# A Nanobody Against a PilZ Domain-Containing Protein

The target is a PilZ domain-containing protein from a Planctomycetota bacterium.

Target sequence: MGADKRRYRRLDTDLEARVKSLAEPGSEPMDVRITNLGPEGAFLRAEELLPVQTQIALDFRIDSYPKEINVIAKVLWLKKTENQRGMGCQFVHIPLFEKNIIIDYILRRYAEHQARMGS

Starting nanobody, numbered sequentially like the target: EVQLVESGGGLVQPGGSLRLSCAASGRGVSRFPMGWFRQAPGKGRELVASIDKDDGGTYYPDSVEGRFTISRDNAKRMVYLQMNSLRAEDTAVYYCAAERTTKNPGSTVYWGQGTQVTVSS

Co-folded model of the target and the binder:
């Protein structure tokens, strides 16, 4: 059986996350905000930007899952606009179960948003 | 080398219960996260339940939470899915999965061949 190829919308978020460059093993993690999340990537709002092609360890939590989610990602592009400074990242490695937990989180948040809009 | 074999599927009426079993074999499989996915006709495969290698975490999507329970018995190398209050929309092929993460970024996912669950009057 192949991997699920369905496309999911990206979710606007505000999640605390930590980033560590895998190019600098001794460096301290830096705090960032995930402001957009999908099953294949995220946008990270950060003051300090890492170079494009940097591989990073990205660690974060979502409220529907008690364990920290740990993914390996690659910085694909930078946004240097004031108030929107950050890094667009593609997940290079995400474990199967955690990927699907993220998908469920996105779907749940859309359902909650639609319920508020339709009330 | 890792092999997963599901059993316990069948035909059941709405409101009924079934217990699925997944027999796991292979080196180190009791240390892998495991779980159940399902695939209804015309749909992609979706996560139904997962359980970590230790007692640190189970996960259920909202569609089954409160109705389904995953458990594991590492001494017997078994993973179970207890399904209660079954509904027609639970009709699907259910697959057991295990994931071995390597120290290089990457993982290997092992799948069983699936067991059919049909919920219908």
């Amino acid at each position: 059986m192949g991997a699920d190829k369905r496309r999911y919308r990206r979710l606007d978020t505000d999640l605390e996350a930590r980033v560590k460059s895998l190019a600098e093993p001794g460096s301290e993690p830096m705090d960032v905000r995930i402001t957009n999340l999908g099953p294949e990537g995220a946008f990270l709002r950060a003051e300090e930007l890492l170079p494009v092609q940097t591989q990073i360890a990205l660690d974060f939590r979502i409220d529907s899952y008690p364990k920290e989610i740990n993914v390996i990602a690659k910085v694909l592009w930078l946004k240097k606009t004031e108030n929107q400074r950050g890094m667009g990242c593609q997940f290079v490695h995400i474990p199967l179960f955690e990927k699907n937990i993220i998908i469920d989180y996105i779907l749940r948040r859309y359902a909650e948003h639609q319920a508020r809009m339709g009330s | 080398e890792v092999q997963l074999v599901e059993s316990g599927g069948g035909l059941v009426q709405p409101g009924g219960s079934l217990r699925l079993s997944c027999a796991a074999s292979g080196r180190g499989v009791s240390r892998f996260p495991m779980g159940w996915f399902r695939q209804a006709p015309g749909k992609g495969r979706e996560l139904v339940a997962s359980i970590d290698k230790d007692d640190g975490g189970t996960y259920y999507p909202d569609s089954v939470e409160g109705r389904f329970t995953i458990s594991r018995d590492n001494a017997k190398r078994m993973v179970y899915l207890q399904m209660n209050s079954l509904r027609a929309e639970d009709t699907a092929v259910y697959y057991c999965a295990a994931e071995r993460t390597t120290k290089n970024p990457g993982s290997t996912v092992y799948w069983g061949q699936g067991t059919q669950v049909t919920v219908s009057s």

All structures and binding effects described here are inferred by computation, not observed in experiments.

## Trial 1

The swaps are Pro33Tyr in the binder's CDR1 and Ser107Tyr in CDR3. The proline rests against target Phe97, and the serine grazes target His93. In the prediction, the pair likely disfavors complex formation, so the starting design remains the incumbent. Tyr33 adds a hydrogen bond to target Tyr65, while Tyr107 meets target His93 and Pro95 and bonds to the Ile94 backbone. These added contacts do not explain the setback.

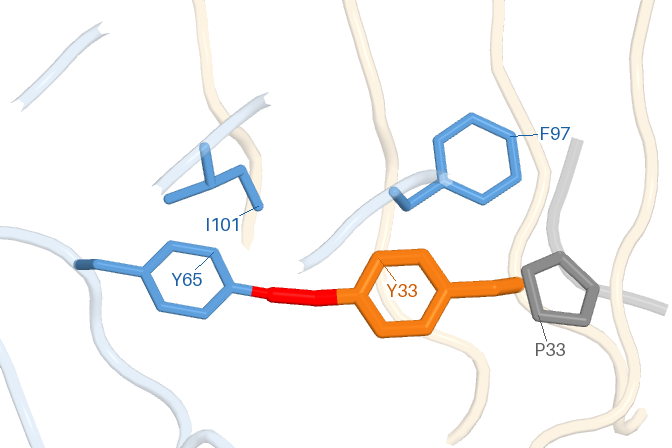
Pro33Tyr beside target Tyr65, Phe97 and Ile101, with the old side chain gray, the new one orange and target residues blue. Here and below, any dashes link polar atoms that lie close in one sampled model; only those that persist from model to model count as bonds in the text.

## Trial 2

Gly106His and Val109Leu change CDR3, where the glycine skims target His93 and the valine contacts target Leu96. Taken together, they appear to disfavor predicted binding strongly. Their partners stay the same, but the binder shifts and its Asp52 no longer lies against target Lys67. Extra bulk may be displacing it.

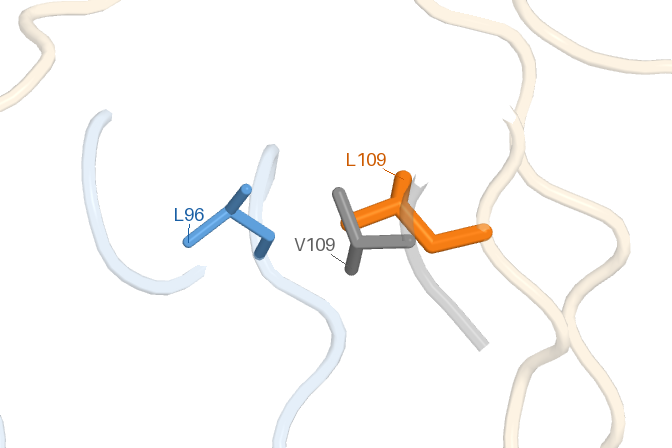
Val109Leu beside target Leu96.

## Trial 3

Tyr59Asp replaces a CDR2 ring that lies against target Tyr65, Ile101 and Asp104, hydrogen-bonding to the last. Glu99Met replaces a CDR3 residue that contacts target Pro95, Leu96 and Phe97 and bonds to the Leu96 backbone. The swaps are predicted to make the binder bind much worse. No reliable arrangement emerges. Plausibly, aspartate repels target Asp104, and methionine cannot keep the backbone bond.

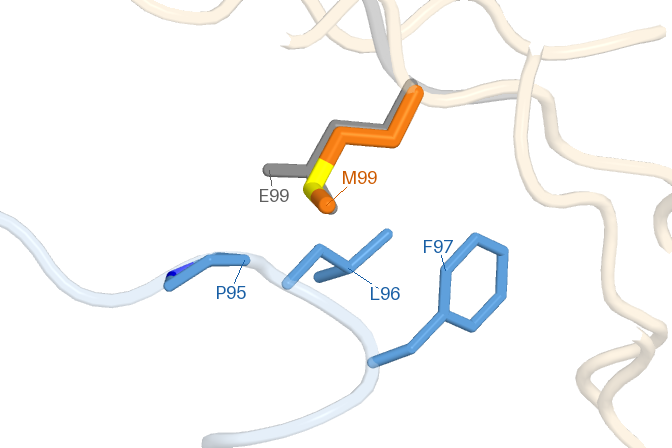
Glu99Met, overlaid on the incumbent's pose, near target Pro95, Leu96 and Phe97.

## Trial 4

Asp52Phe and Tyr59Thr alter CDR2 residues that form a salt bridge with target Lys67 and a hydrogen bond with target Asp104, respectively. The variant's computed binding underperforms the incumbent's. Phe52 meets target Tyr65, and Thr59 still touches target Tyr65 and Ile101. Both polar links are gone, however, and nonpolar contact apparently does not compensate.

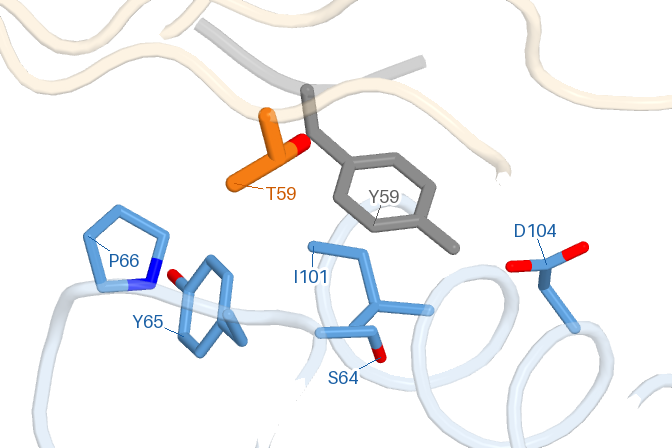
Tyr59Thr among target Tyr65, Ile101 and Asp104.

## Trial 5

Tyr59Glu again replaces the ring bonded to target Asp104, while Gly106Arg adds a side chain at the fringe of target His93. They yield a binder expected to grip far less firmly than the incumbent. The complex cannot be modelled with confidence. Lost aromatic contact and an acid facing target Asp104 are plausible causes, though arginine's bulk may contribute.

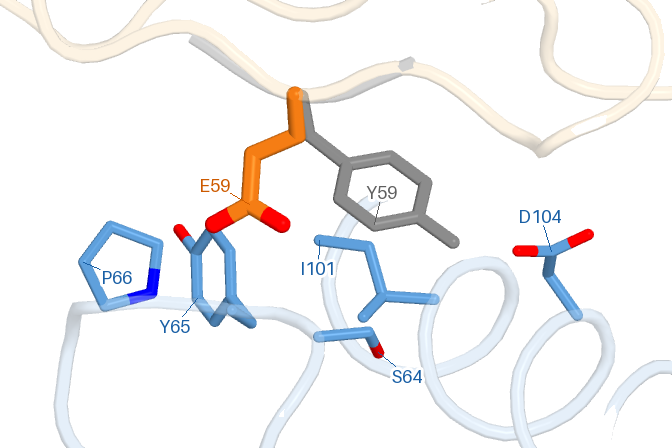
Tyr59Glu, overlaid on the incumbent's pose, near target Tyr65, Ile101 and Asp104.

## Trial 6

The swaps are Pro33Gln, Asp52Glu and Gly57Val. The proline touches target Phe97, the aspartate pairs with target Lys67, and the CDR2 glycine has no regular partner. The modelled combination likely favors complex formation and becomes the incumbent.

Gln33 stays against target Phe97. Glu52 touches target Lys67 and hydrogen-bonds to target Tyr65, while binder Asp55 takes over the salt bridge. Val57 adds contact with target Pro66 and Lys67. Fuller coverage of this target loop probably helps, although no swap can be credited alone.

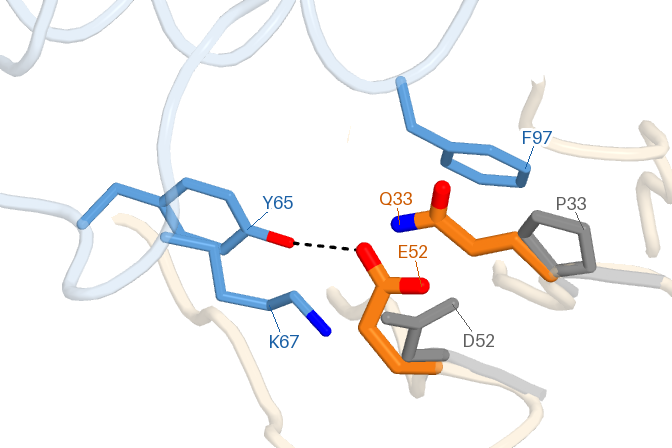
Asp52Glu and Pro33Gln with target Tyr65, Lys67 and Phe97.

## Trial 7

Asn104Tyr and Gly106Pro replace CDR3 residues that only brush target His93. Taken as a pair, they appear binding-neutral in the prediction and are not retained. Tyr104 spreads over target Ala57, Asp59, Asn70 and Ile72, hydrogen-bonding to Asp59, while Pro106 remains peripheral. The broader contact brings no evident net benefit.

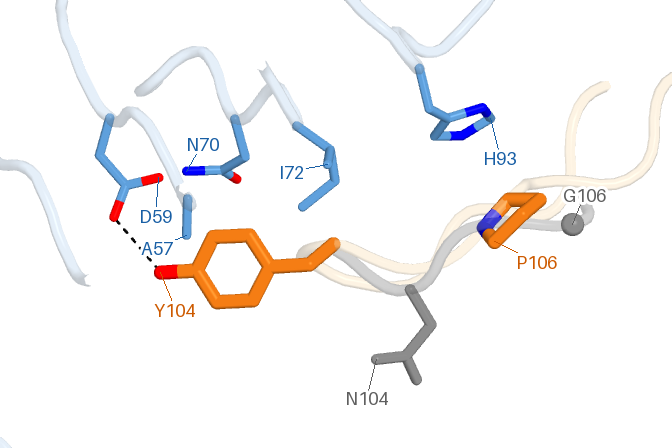
Asn104Tyr and Gly106Pro near target Ala57, Asp59, Asn70, Ile72 and His93.

## Trial 8

Pro105Tyr and Gly106Pro move a proline one step along CDR3. Beforehand, Pro105 rests on target His93 and Gly106 grazes it. The pair is predicted to make the binder bind better, and both swaps are carried forward.

Pro106 now rests on target His93, while Tyr105 only skims target Ile72 and His93. Binder Lys103 gains salt bridges to target Asp59 and Glu68, and binder Asn104 reaches target Leu22. Since proline restricts the backbone, a reshaped loop may matter more than the tyrosine ring.

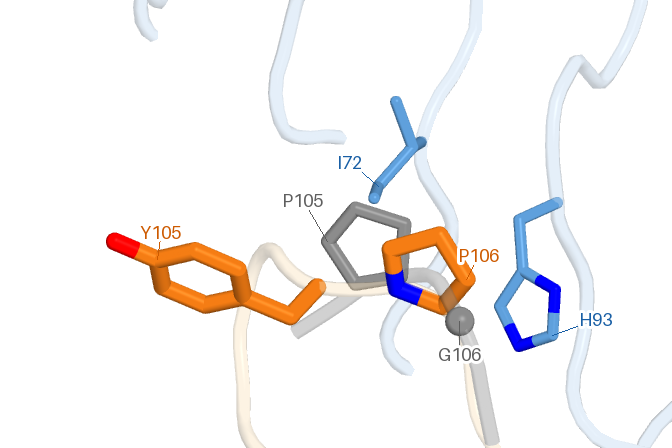
Pro105Tyr and Gly106Pro beside target Ile72 and His93.

## Trial 9

Asp55Pro replaces the CDR2 salt-bridge partner of target Lys67. Ala97Phe enlarges a CDR3 residue lightly touching target Leu96 and Phe97. The variant's predicted binding falls far below the incumbent's.

The new ring presses against those hydrophobic residues, but Pro55 makes no lasting contact. Binder Glu52 takes up the salt bridge and loses its bond to target Tyr65, while binder Val57 leaves the target loop. Proline may distort CDR2, or the ring may wedge the partners apart.

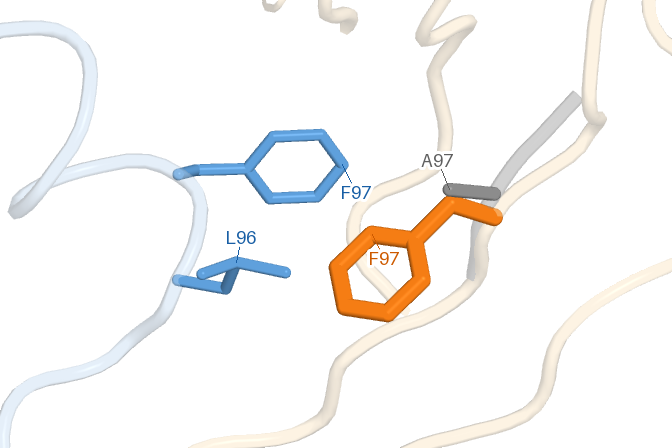
Ala97Phe beside target Leu96 and Phe97.

## Trial 10

The swaps are Gly35Asn, Glu99Arg and Tyr105Phe. The CDR1 glycine brushes target Phe97, the glutamate bonds to the backbone of target Leu96 and Phe97, and the tyrosine skims target Ile72 and His93. They yield a binder expected to grip much less firmly. No dependable pose is found. Arginine donates hydrogen bonds where glutamate accepts them, and asparagine may crowd target Phe97.

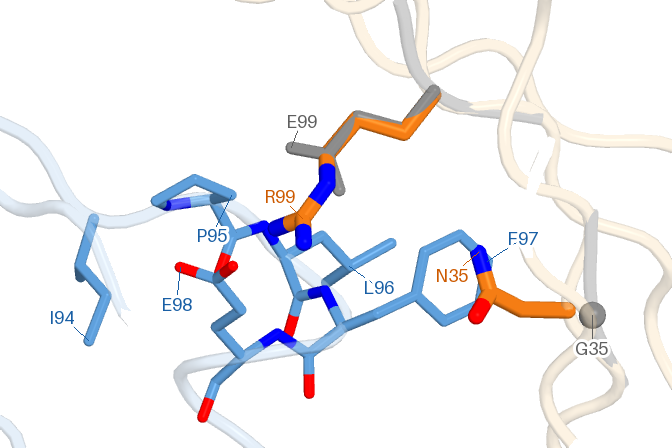
Glu99Arg and Gly35Asn, overlaid on the incumbent's pose, near target Pro95, Leu96, Phe97 and Glu98.

## Trial 11

Asp55Ile, Tyr105His and Pro106Gly change the charged partner of target Lys67, the ring near target Ile72 and the proline against target His93. By computation, the set likely disfavors complex formation.

His105 meets target Asn70 and Ile72, but Ile55 has no steady partner and Gly106 only grazes target His93. Binder Lys103 loses its salt bridges, and binder Val57 leaves target Lys67, which now pairs with binder Glu52. Removing the charge or loosening CDR3 could each be responsible.

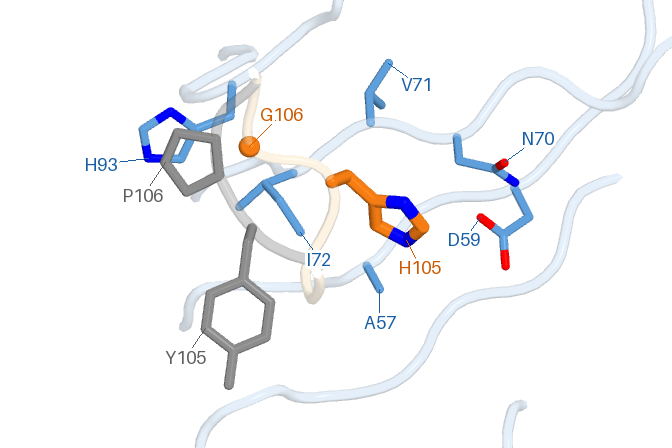
Tyr105His and Pro106Gly near target Asn70, Ile72 and His93.

## Trial 12

The swaps are Glu52Asn, Tyr105Leu and Ser107Phe. The glutamate bonds to target Tyr65, the tyrosine is peripheral, and the serine now hydrogen-bonds to target His93 through both backbone and side chain. Taken together, they appear to disfavor modelled binding.

Asn52 and Leu105 make only glancing contact. Phe107 covers target His93, Ile94 and Pro95 without the serine's bonds, and binder Pro106 loses its seat on target His93. As in Trial 1, a ring at 107 may suit this site poorly.

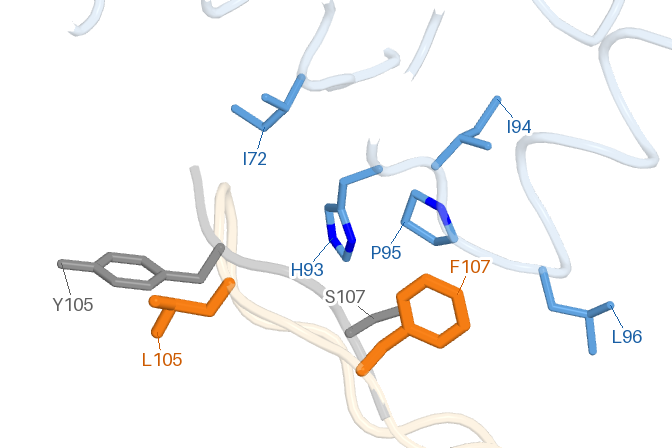
Ser107Phe and Tyr105Leu near target Ile72, His93, Ile94 and Pro95.

## Trial 13

Tyr105Gln and Pro106Ala replace the ring skimming target Ile72 and the proline resting on target His93. The pair is predicted to make the binder bind about as before, and the incumbent stands. Gln105 contacts target Asn70, Val71, Ile72 and His93, while Ala106 loosens its contact and binder Lys103 loses its salt bridges. Gains may offset losses, but neither the proline nor those bridges seem indispensable.

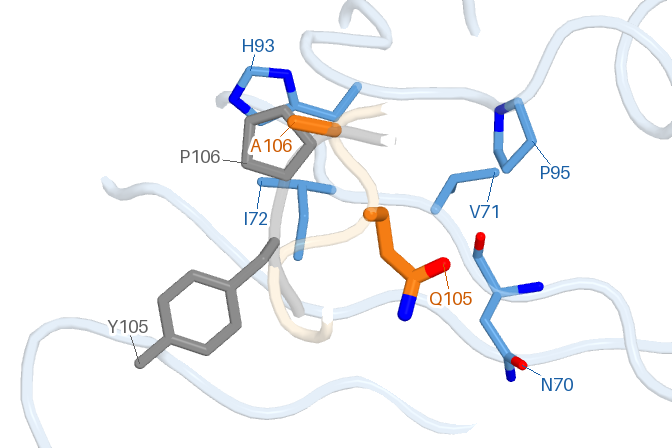
Tyr105Gln and Pro106Ala near target Asn70, Val71, Ile72 and His93.

## Trial 14

Glu52Met replaces the residue bonded to target Tyr65 and touching target Lys67, and Tyr105Lys replaces the peripheral ring. The variant's computed binding parallels the incumbent's, and neither swap is kept. Met52 preserves the lysine contact without the hydrogen bond. Lys105 remains peripheral, while binder Asn104 gains bonds to target Asn70. With binder Asp55 present, reach may matter more than charge at 52.

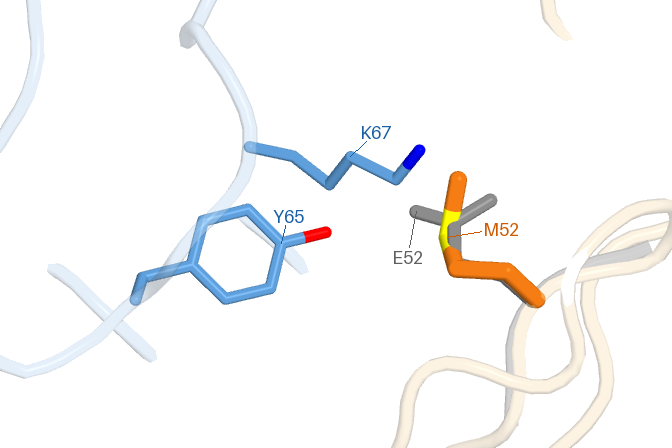
Glu52Met beside target Tyr65 and Lys67.

## Trial 15

Gln33Pro restores the original residue against target Phe97, and Asn104Thr replaces the residue touching target Leu22. They yield a binder expected to grip less firmly than the incumbent. Pro33 keeps its contact, but Thr104 finds no stable partner. Binder Glu99 loses its bond to the target Phe97 backbone, and binder Lys103 loses its salt bridges. Either swap may have unsettled CDR3.

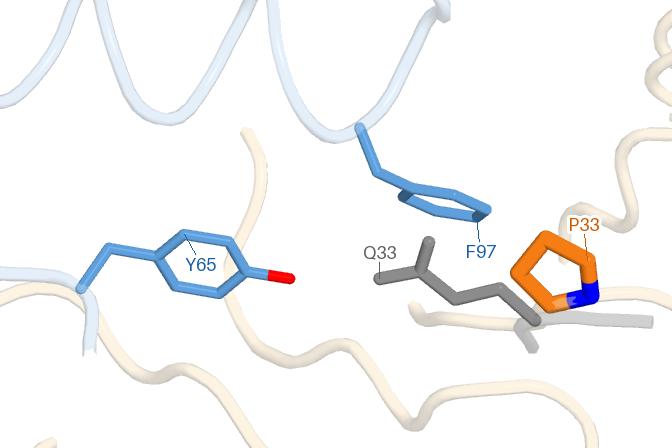
Gln33Pro beside target Tyr65 and Phe97.

## Trial 16

Gly35Phe and Ser50Ala change small residues next to target Phe97, the latter in CDR2. Glu99Gln changes the residue bonded to the backbone of target Leu96 and Phe97. In the prediction, the combination likely disfavors complex formation severely. The binder finds no credible placement. A ring at 35 may occupy space that target Phe97 needs, although the swaps are not separated here.

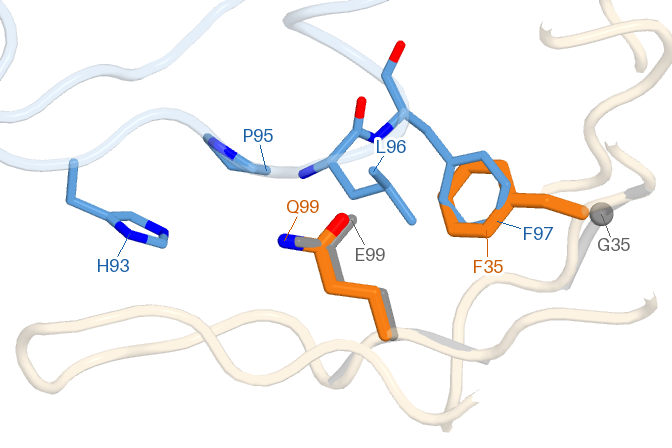
Glu99Gln and Gly35Phe, overlaid on the incumbent's pose, near target Pro95, Leu96 and Phe97.

## Trial 17

The swaps are Gly35Leu beside target Phe97, Tyr59Asp at the ring bonded to target Asp104, and Tyr105Ser near target Ile72. Taken together, they appear to disfavor predicted binding strongly. Again, no trustworthy complex results. Position 105 has tolerated other polar residues, so crowding at 35 or the acid at 59 is the likelier cause.

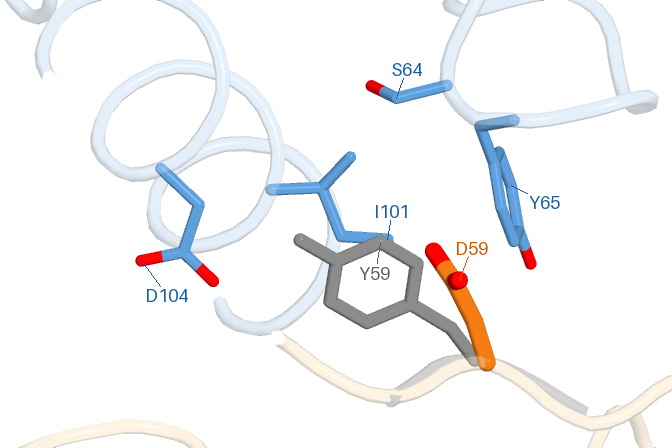
Tyr59Asp, overlaid on the incumbent's pose, near target Tyr65, Ile101 and Asp104.

## Trial 18

Glu99Gln turns the acid bonded to the backbone of target Leu96 and Phe97 into an amide. Thr102Arg changes a CDR3 residue with no consistent partner. The pair is predicted to make the binder bind better and becomes the incumbent.

Gln99 keeps the backbone bonds and adds a hydrogen bond to target Glu98, which binder Gln33 also reaches. Arg102 only brushes target Asn70. A neutral amide plausibly suits the acidic neighbor, although the arginine may contribute and binder Glu52 now sits close to that same negative charge. In hindsight, Trial 16 probably suffered from its other swaps.

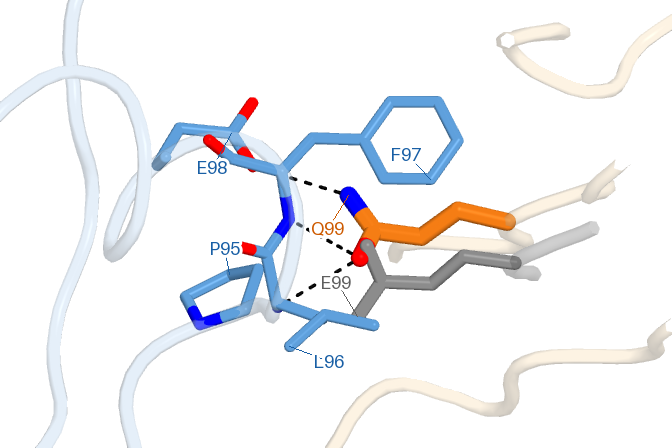
Glu99Gln with target Pro95, Leu96, Phe97 and Glu98.

## What the target wants from a binder

The best design, from Trial 18, carries Pro33Gln, Asp52Glu, Gly57Val, Glu99Gln, Thr102Arg, Pro105Tyr and Gly106Pro. Its interface is confidently modelled, and its predicted binding is far better than the starting design's.

Final sequence: EVQLVESGGGLVQPGGSLRLSCAASGRGVSRFQMGWFRQAPGKGRELVASIEKDDGVTYYPDSVEGRFTISRDNAKRMVYLQMNSLRAEDTAVYYCAAQRTRKNYPSTVYWGQGTQVTVSS

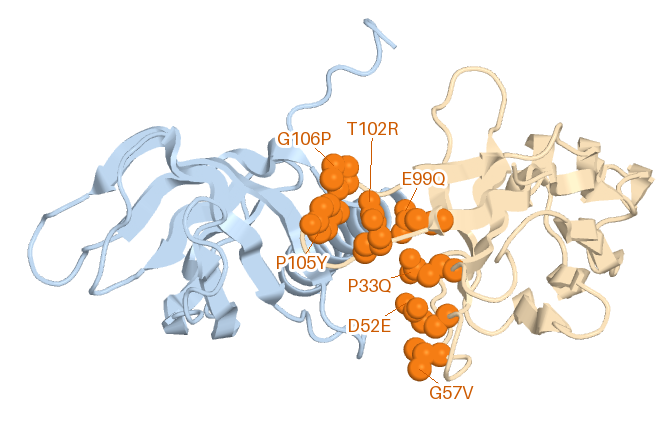
The final complex, with the target pale blue, the binder pale orange and side chains that differ from the start as orange spheres.

The predictions favor a close fit around target Leu96 and Phe97. Binder Phe37, Leu47, Val109 and Trp111 supply hydrophobic surface, alongside small residues at 35, 50 and 97. Binder position 99 appears to need a hydrogen-bond acceptor for the target backbone, with glutamine at 99 and 33 also engaging target Glu98.

In CDR2, they favor Tyr59, whose ring covers target Tyr65 and Ile101 while its hydroxyl reaches target Asp104. Around target Lys67, they favor Asp55 for charge, Val57 for nonpolar contact and a long side chain at 52. Binder Ser107 supplies hydrogen bonds to target His93, while position 105 accepts varied chemistry.

The predictions argue against replacing binder Tyr59, especially with an acid, and against filling the space at binder Gly35. They also discourage removing binder Asp55, rings at 107, and methionine or arginine at 99. Each warning rests on combined swaps, so the pattern across trials is firmer than the blame on any one residue.